# Fitting a nanobody to acylphosphatase

A glutamate sits at the end of a helix in acylphosphatase, just before the chain turns into a glycine–proline loop. This enzyme is the target, and the binder is a nanobody. All structures and binding outcomes here are computational estimates, and none has been measured.

Target sequence: MEKQCSKFIVSGHVQGVGFCYHTSHQGLKLGLTGYAKNLNNGDVEVVACGTPERLEELYLWLQEGPKTASVRQVRRLSSELEHDYQGFEIL

Starting nanobody: EVQLVESGGGLVQPGGSLTLSCAASGFTFSEYNMAWYRQAPGKKRELVAFISVRGNIIYMDSVKGRFTISRDNAKNSVYLQMNSLRAEDTAVYYCAARERGSPPDSWGQGTLVTVSS

Predicted structure:
């Protein structure tokens, strides 16, 4: 399986509720690298790299997020970015 | 004991419709995400539709607009309405309960859907 990167834009009540922390933890548990970043518009940007199967599992997890968050929508963008991340950071 | 029992499969002509049901017991249904998977002969089991505890829904691309997943927490049930069926939809369909961030560890026995002339 080839390594891919995907970008997800998560909207809802997702800032100030530990979302980036829990997302980075889930990403590392799945063996993914990348980052989670709070955006100025209140969304969270998540970039993750790994196998398609592991990316799918993160995508499904993001639909619910941690119990403290209320995810309204997760938009998955095309996976054209190739980047080597060290770990799964919070930016 | 966790139990998932699928029903509603059968033989149907292309363009037809079926409604699959899954009755769940042995766990707190309202706290689990639910999904339908399918497995055609010689292929890997694949996700068809997913519904979270909060009602967020995902479909595989090939079934978008044709299939509808829903859940009824009062009846501990999840449903898959399948419309405009195609030969490629032929498979055994499985209901699954999904814990957060984990692949399913509980499966039903499956219900066969055959789409053929």
């Amino acid at each position: 399986m080839e390594k891919q990167c995907s970008k997800f834009i998560v909207s809802g009540h997702v800032q100030g509720v530990g979302f980036c922390y829990h997302t980075s933890h889930q990403g590392l548990k799945l063996g993914l690298t990348g980052y989670a970043k709070n955006l100025n518009n209140g969304d969270v940007e998540v970039v993750a790299c790994g196998t398609p199967e592991r990316l799918e599992e993160l995508y499904l997890w993001l639909q619910e997020g941690p119990k403290t968050a209320s995810v309204r929508q997760v938009r998955r963008l095309s996976s054209e970015l190739e980047h080597d991340y060290q770990g799964f950071e919070i930016l | 004991e966790v139990q998932l029992v699928e029903s509603g499969g059968g033989l149907v002509q292309p363009g037809g419709s079926l409604t699959l049901s899954c009755a769940a017991s042995g766990f707190t249904f309202s706290e689990y995400n639910m999904a339908w998977y399918r497995q055609a002969p010689g292929k890997k089991r694949e996700l068809v539709a997913f519904i979270s505890v909060r009602g967020n829904i995902i479909y595989m691309d090939s079934v978008k607009g044709r299939f509808t997943i829903s859940r009824d927490n009062a009846k501990n049930s999840v449903y898959l309405q399948m419309n405009s069926l195609r030969a490629e939809d032929t498979a055994v369909y499985y209901c699954a309960a999904r814990e957060r961030g984990s692949p399913p560890d509980s499966w039903g026995q499956g219900t066969l859907v055959t789409v053929s002339s």

Numbering runs sequentially along each chain rather than by an antibody scheme. Every substitution is in the nanobody, which starts without a reliable pose on the target.

## 1. Arginine 98 to histidine

Arg98 lies in CDR3, the third binding loop, and has no assignable contacts. The predicted effect of histidine is negative. The pose remains uncertain, so contacts offer no explanation, and the starting design stays.

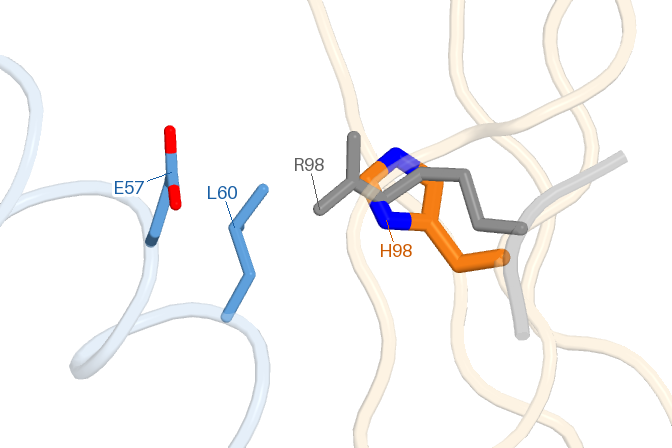
Arginine 98 to histidine, with the old side chain in gray, the new one in orange, and target Glu57 and Leu60 in blue. Dashes in these pictures mark polar contacts in a single prediction; the text goes by what most predictions agree on, which may be fewer bonds.

## 2. Arginine 98 to lysine, proline 103 to leucine

Neither CDR3 residue has a defined partner beforehand. The pair outperforms the start in silico and becomes the best design so far. A pose emerges in which Lys98 forms a salt bridge with target Glu57 and rests against target Leu60, while Leu103 grazes target Lys29. Lysine plausibly suits this spot by offering both a charge and a hydrocarbon stem, but this step cannot divide the credit.

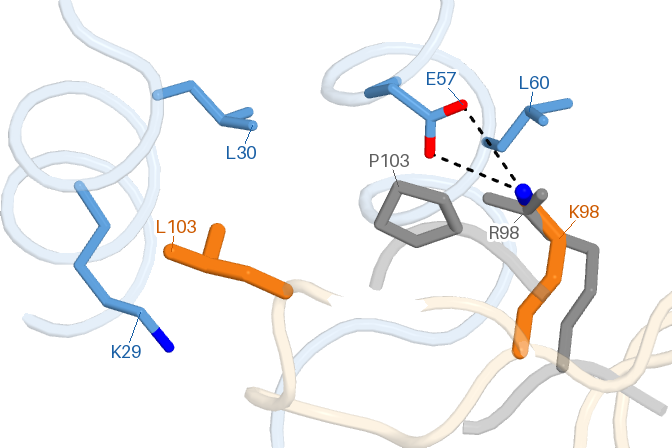
Arginine 98 to lysine and proline 103 to leucine, with target Lys29, Leu30, Glu57 and Leu60.

## 3. Isoleucine 58 to leucine

In CDR2, Ile58 lies against target Tyr59 and Gln63. Predicted binding is essentially unchanged with leucine, so isoleucine stays. Leu58 meets the same partners, as might be expected of an equally large hydrophobic side chain. Nanobody Leu103 also reaches target Leu30, without evident benefit.

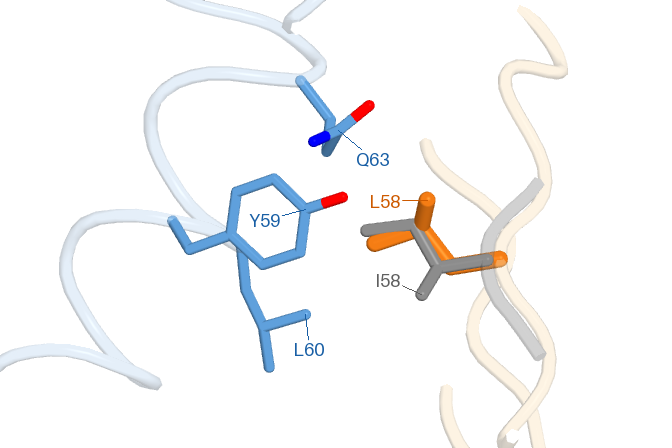
Isoleucine 58 to leucine, with target Tyr59, Leu60 and Gln63.

## 4. Asparagine 33 to alanine

Asn33, in CDR1, only brushes target Glu64, the glutamate at the helix end. Alanine is predicted to boost binding and is kept. It fits against Glu64, and the backbone of nanobody Val53 gains a hydrogen bond to the same residue. Nanobody Glu99 pairs with target Lys29, while Lys98 leaves target Leu60. The smaller side chain may let the loops settle closer around the glutamate.

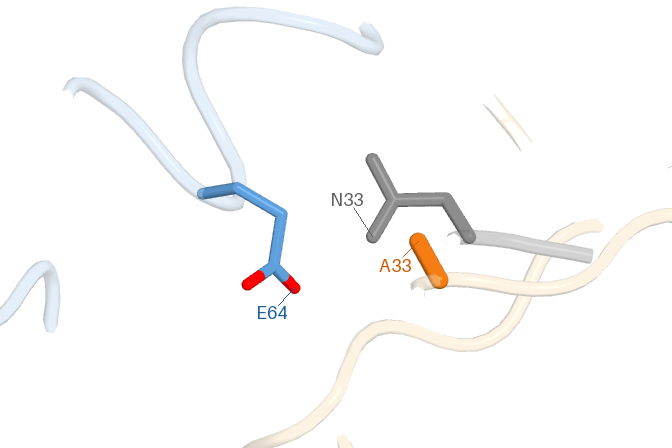
Asparagine 33 to alanine, beside target Glu64.

## 5. Serine 52 to tyrosine

Ser52 of CDR2 makes glancing contact with target Gln63 and Glu64. With tyrosine, predicted binding is much weaker, and serine stays. The nanobody can no longer be placed reliably, which suggests there is no room for a ring here.

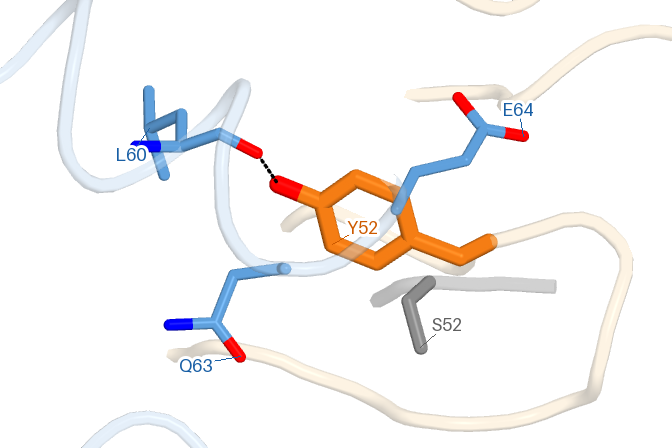
Serine 52 to tyrosine, with target Leu60, Gln63 and Glu64.

## 6. Isoleucine 58 to valine

Ile58 still rests on target Tyr59 and Gln63. The predicted effect of valine is positive, and it carries forward. Val58 keeps both partners and adds target Leu60, although nanobody Ala33 eases away from target Glu64. One carbon smaller than isoleucine or leucine, valine may seat more snugly on the helix.

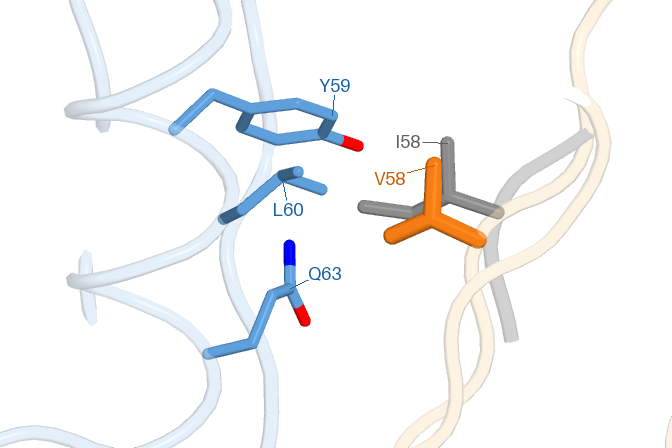
Isoleucine 58 to valine, with target Tyr59, Leu60 and Gln63.

## 7. Proline 104 to arginine

Pro104, in CDR3, has no consistent contact with the target. Arginine outperforms it in silico and joins the best design so far. Arg104 has no lasting partner either, but its neighbors change theirs. Nanobody Arg100 hydrogen-bonds to the backbone of target Gly65. Target Lys29 gains a hydrogen bond with the nanobody's Gly101 backbone and packing from its Leu103, while losing the salt bridge with its Glu99. The benefit is probably indirect, perhaps because removing proline frees the loop to rearrange.

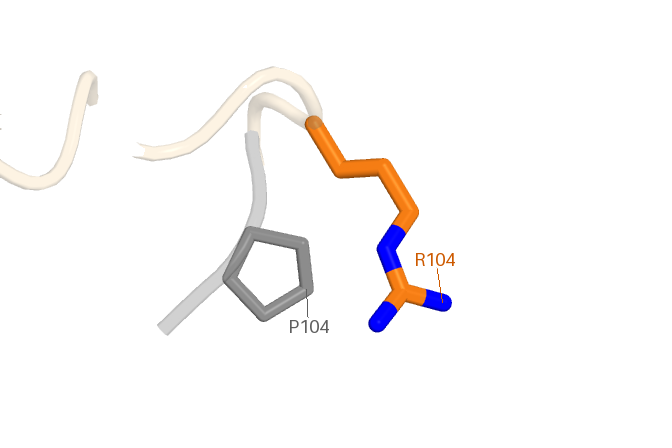
Proline 104 to arginine, with no target residue near enough to draw.

## 8. Serine 52 to valine

Ser52 now sits against target Glu64. Valine is predicted to diminish binding sharply and is dropped. It touches target Gln63 and Glu64, and nanobody Arg100 also leans on Glu64. However, framework Leu47 loses target Glu56, and nanobody Leu103 loses its packing with target Lys29. Even modest extra bulk at position 52 may shift the rest of the interface.

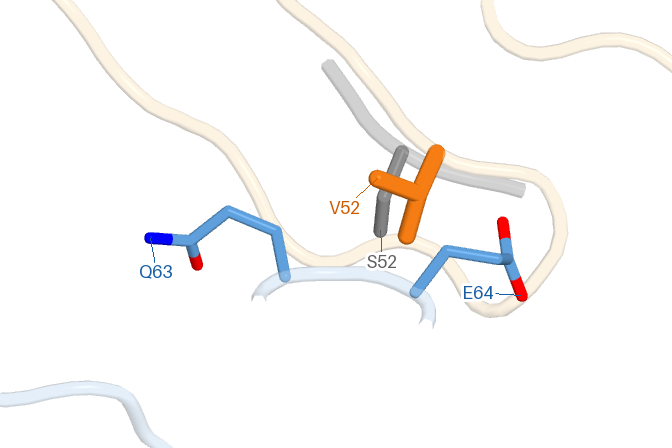
Serine 52 to valine, with target Gln63 and Glu64.

## 9. Alanine 33 to glycine, valine 53 to serine

Ala33 in CDR1 only skims target Glu64, while Val53 in CDR2 lies against it and hydrogen-bonds to it through the backbone. Predicted binding is stronger with the pair, and both are kept.

Gly33 now makes a backbone hydrogen bond to the glutamate, and Ser53 adds a side-chain bond to the existing backbone one. Nanobody Ser52 settles against target Gln63, and Lys98 regains target Leu60. A carboxylate is well served by surrounding hydrogen-bond donors, which likely explains the gain, though neither substitution is tested alone.

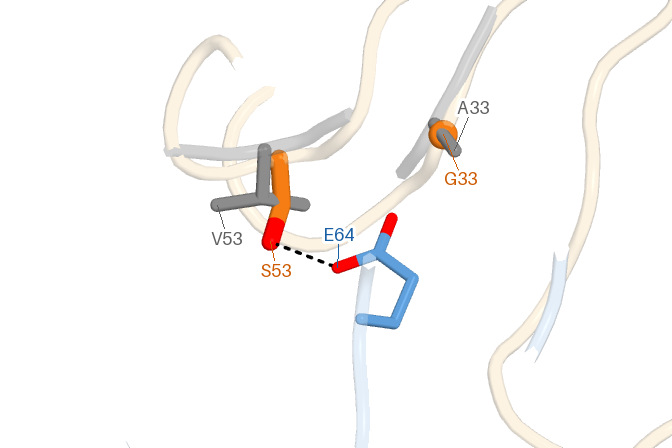
Alanine 33 to glycine and valine 53 to serine, around target Glu64.

## 10. Serine 53 to threonine, aspartate 105 to phenylalanine

Ser53 hydrogen-bonds to target Glu64, and Asp105 in CDR3 sits near the like charge of target Glu57. The pair underperforms in silico and is set aside. Thr53 preserves serine's bonds, Phe105 meets target Leu60, and nanobody Leu103 reaches target Trp61. Yet Lys98 loses both its partners, and Gly33 loses its bond to the target. These losses may outweigh relief of the repulsion, and either substitution could be responsible.

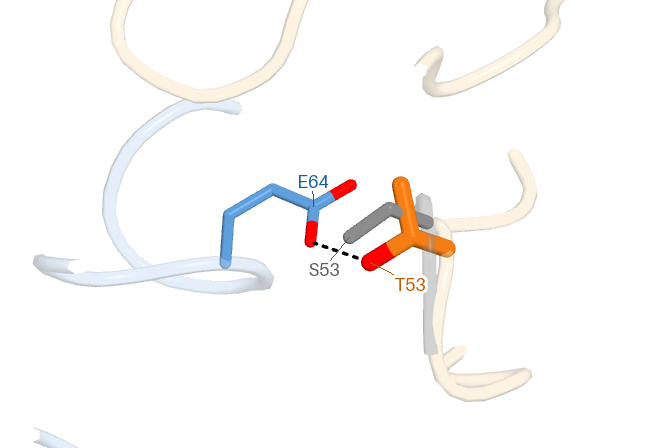
Serine 53 to threonine, beside target Glu64.

## 11. Arginine 54 to tryptophan

From CDR2, Arg54 hydrogen-bonds to the backbone of target Lys67 and Ala69. The predicted effect of tryptophan is strongly negative, so arginine remains. Trp54 instead lies on target Glu64 and bonds to its backbone. Nanobody Arg100 comes near the positive charge of target Lys67, and nanobody Gly101 loses its bond to target Gln26. A rigid ring with a single donor probably cannot replace arginine's hold on the loop.

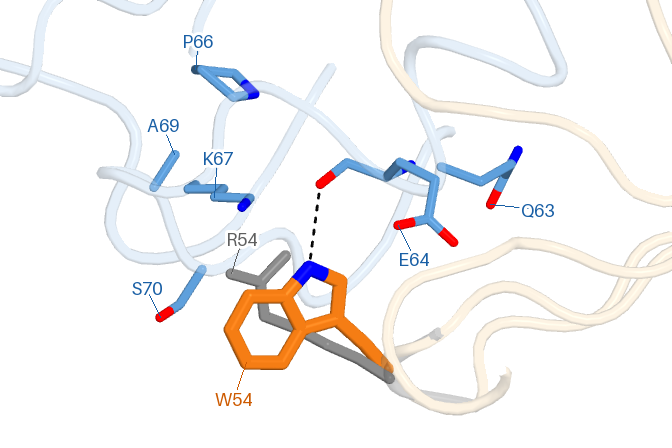
Arginine 54 to tryptophan, with target residues including Glu64, Lys67 and Ala69.

## 12. Serine 53 to asparagine, arginine 100 to isoleucine

Both residues engage target Glu64, Ser53 by hydrogen bonds and Arg100 by a salt bridge. Arg100 also bonds to the backbone of target Gly65 and lies along target Pro66 and Lys67. Predicted binding is far weaker, and neither substitution is kept.

Asn53 and Ile100 merely touch the glutamate, with Ile100 also meeting target Trp61. Nanobody Gly33, Ser52 and Lys98 lose contacts too. Covering a charge while removing its polar partners is the likely cost, though each substitution's share is unknown.

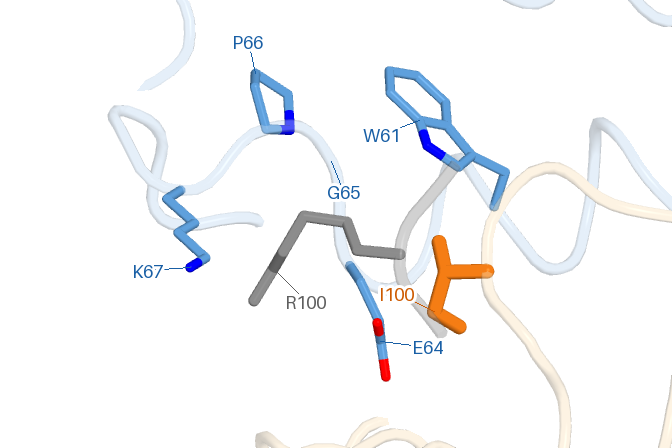
Arginine 100 to isoleucine, with target Trp61, Glu64, Gly65, Pro66 and Lys67.

## 13. Glycine 33 to tyrosine

Gly33 holds target Glu64 through its backbone. Tyrosine underperforms by a wide margin in silico, and glycine stays. Packing replaces the hydrogen bond, while nanobody Leu47, Ser52 and Val58 lose their packing with target Glu56, Gln63 and Leu60, respectively. The ring seems to prop the nanobody away from the helix.

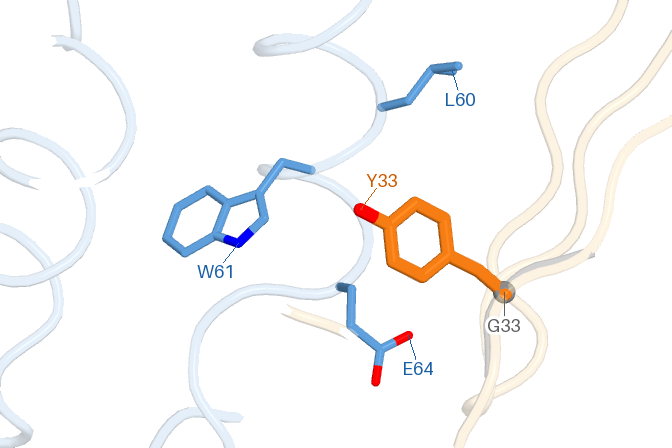
Glycine 33 to tyrosine, with target Leu60, Trp61 and Glu64.

## 14. Serine 52 to arginine

Ser52 fits against target Gln63 and Glu64. Arginine is predicted to diminish binding greatly and is discarded. No dependable pose remains. Alongside tyrosine and valine, this suggests a size limit that even a charge complementary to the glutamate cannot overcome.

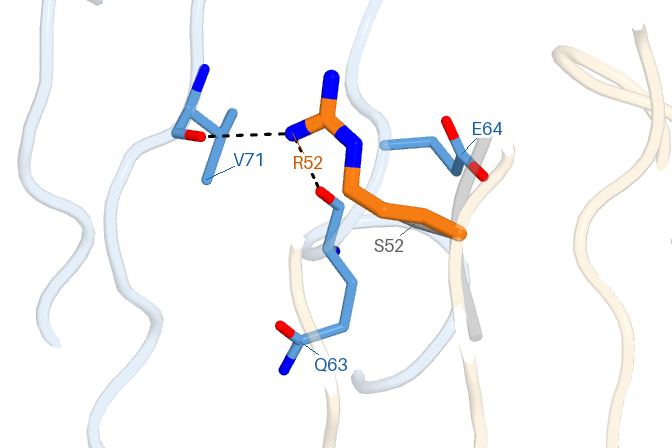
Serine 52 to arginine, with target Gln63, Glu64 and Val71.

## 15. Glycine 33 to serine, lysine 98 to arginine

Gly33 bonds to target Glu64, while Lys98 pairs with target Glu57 and rests on target Leu60. The combined predicted effect is strongly negative, leaving the best design so far unchanged. Ser33 bonds to Glu64 through its side chain, and Arg98 keeps the salt bridge but not the packing. Nanobody Leu47, Ser52 and Arg100 lose contacts with target Glu56, Gln63 and Gly65, respectively. Added bulk at either position could disturb the fit.

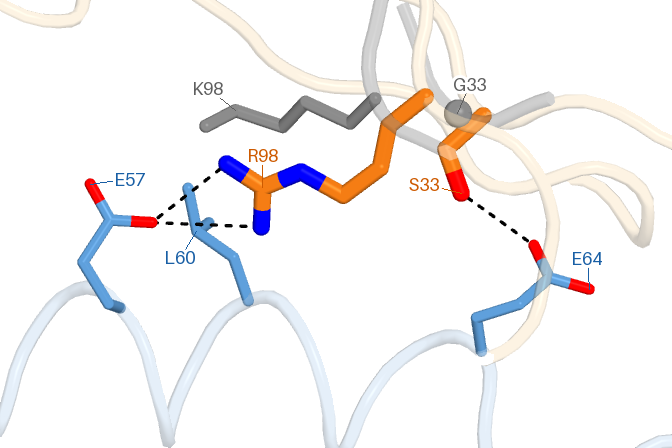
Glycine 33 to serine and lysine 98 to arginine, with target Glu57, Leu60 and Glu64.

## 16. Glycine 101 to tyrosine

The backbone of Gly101 in CDR3 hydrogen-bonds to target Gln26 and Lys29. With tyrosine, the predicted effect is about neutral, so glycine is retained. Tyr101 keeps the Lys29 bond, touches target His22, Pro66 and Lys67, and bonds to the Lys67 backbone. Nanobody Arg100 gains contacts too, but Lys98 slips off target Leu60. There appears to be room for a ring here, with gains and losses perhaps cancelling.

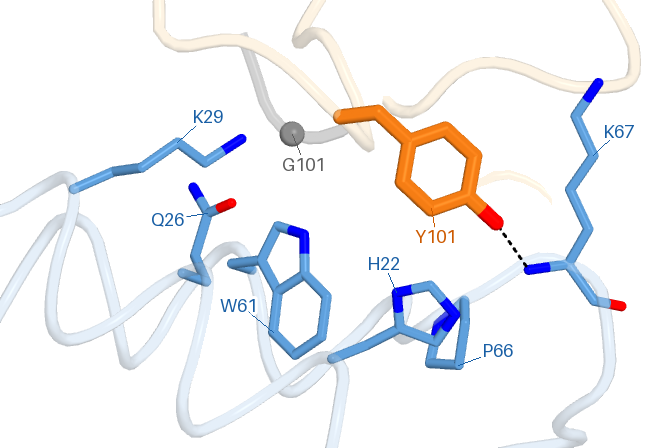
Glycine 101 to tyrosine, with target residues including His22, Gln26, Lys29, Pro66 and Lys67.

## 17. Lysine 98 to arginine

Lys98, which engages target Glu57 and Leu60, now changes alone. Predicted binding is much weaker, and lysine stays. Arg98 again keeps the salt bridge and loses the packing. Nanobody Leu103 gains target Gln26 and Trp61, but Gly33 and Arg100 lose hydrogen bonds to the target, and Leu47 leaves target Glu56. Arginine alone therefore suffices for a large predicted loss, possibly because its longer, broader side chain displaces the neighboring loops.

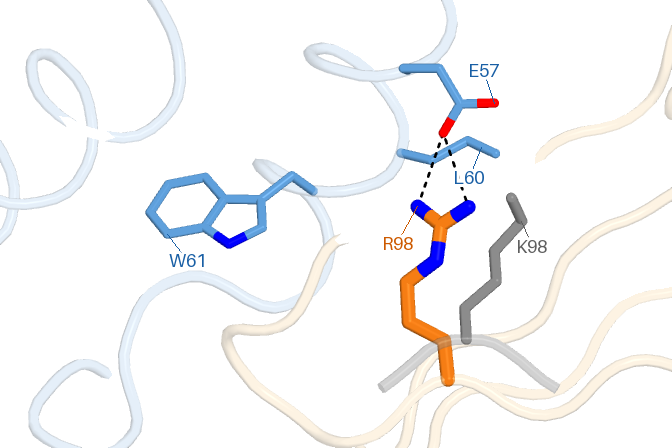
Lysine 98 to arginine, with target Glu57, Leu60 and Trp61.

## The resulting design and what the target favors

The best design overall comes from step 9 and far outperforms the start in silico. Its new residues are Gly33, Ser53, Val58, Lys98, Leu103 and Arg104, and its interface is predicted with confidence.

Final nanobody: EVQLVESGGGLVQPGGSLTLSCAASGFTFSEYGMAWYRQAPGKKRELVAFISSRGNIVYMDSVKGRFTISRDNAKNSVYLQMNSLRAEDTAVYYCAAKERGSLRDSWGQGTLVTVSS

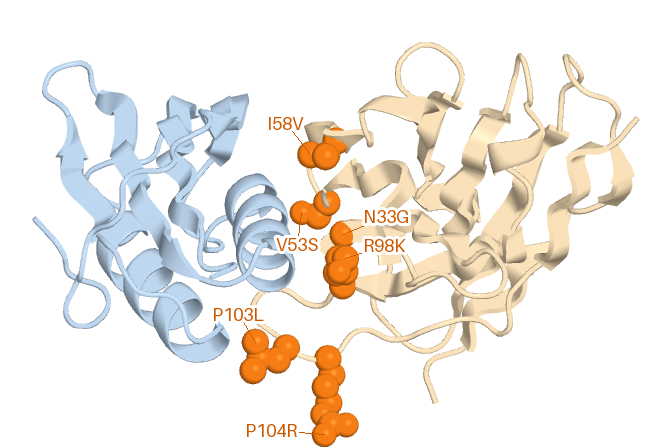
The whole final complex, with the target in pale blue, the nanobody in pale orange, and side chains that differ from the start as orange spheres.

The predictions favor surrounding target Glu64 with polar partners: the nanobody's Gly33 backbone, Ser53 hydroxyl and Arg100 charge. Nearby, nanobody Arg54 and Asn56 hydrogen-bond to the target's backbone.

Along the helix, they favor hydrophobic cover for target Leu60 from nanobody Leu47, Phe50 and a compact Val58. Nanobody Lys44 and Lys98 pair with target Glu53 and Glu57, respectively. In CDR3, Leu103 rests on target Lys29 and Leu30, and arginine is preferred to proline at position 104.

They disfavor side chains larger than serine at nanobody position 52, a ring at 33, tryptophan at 54, arginine in place of lysine at 98, and trading the polar partners of target Glu64 for packing alone.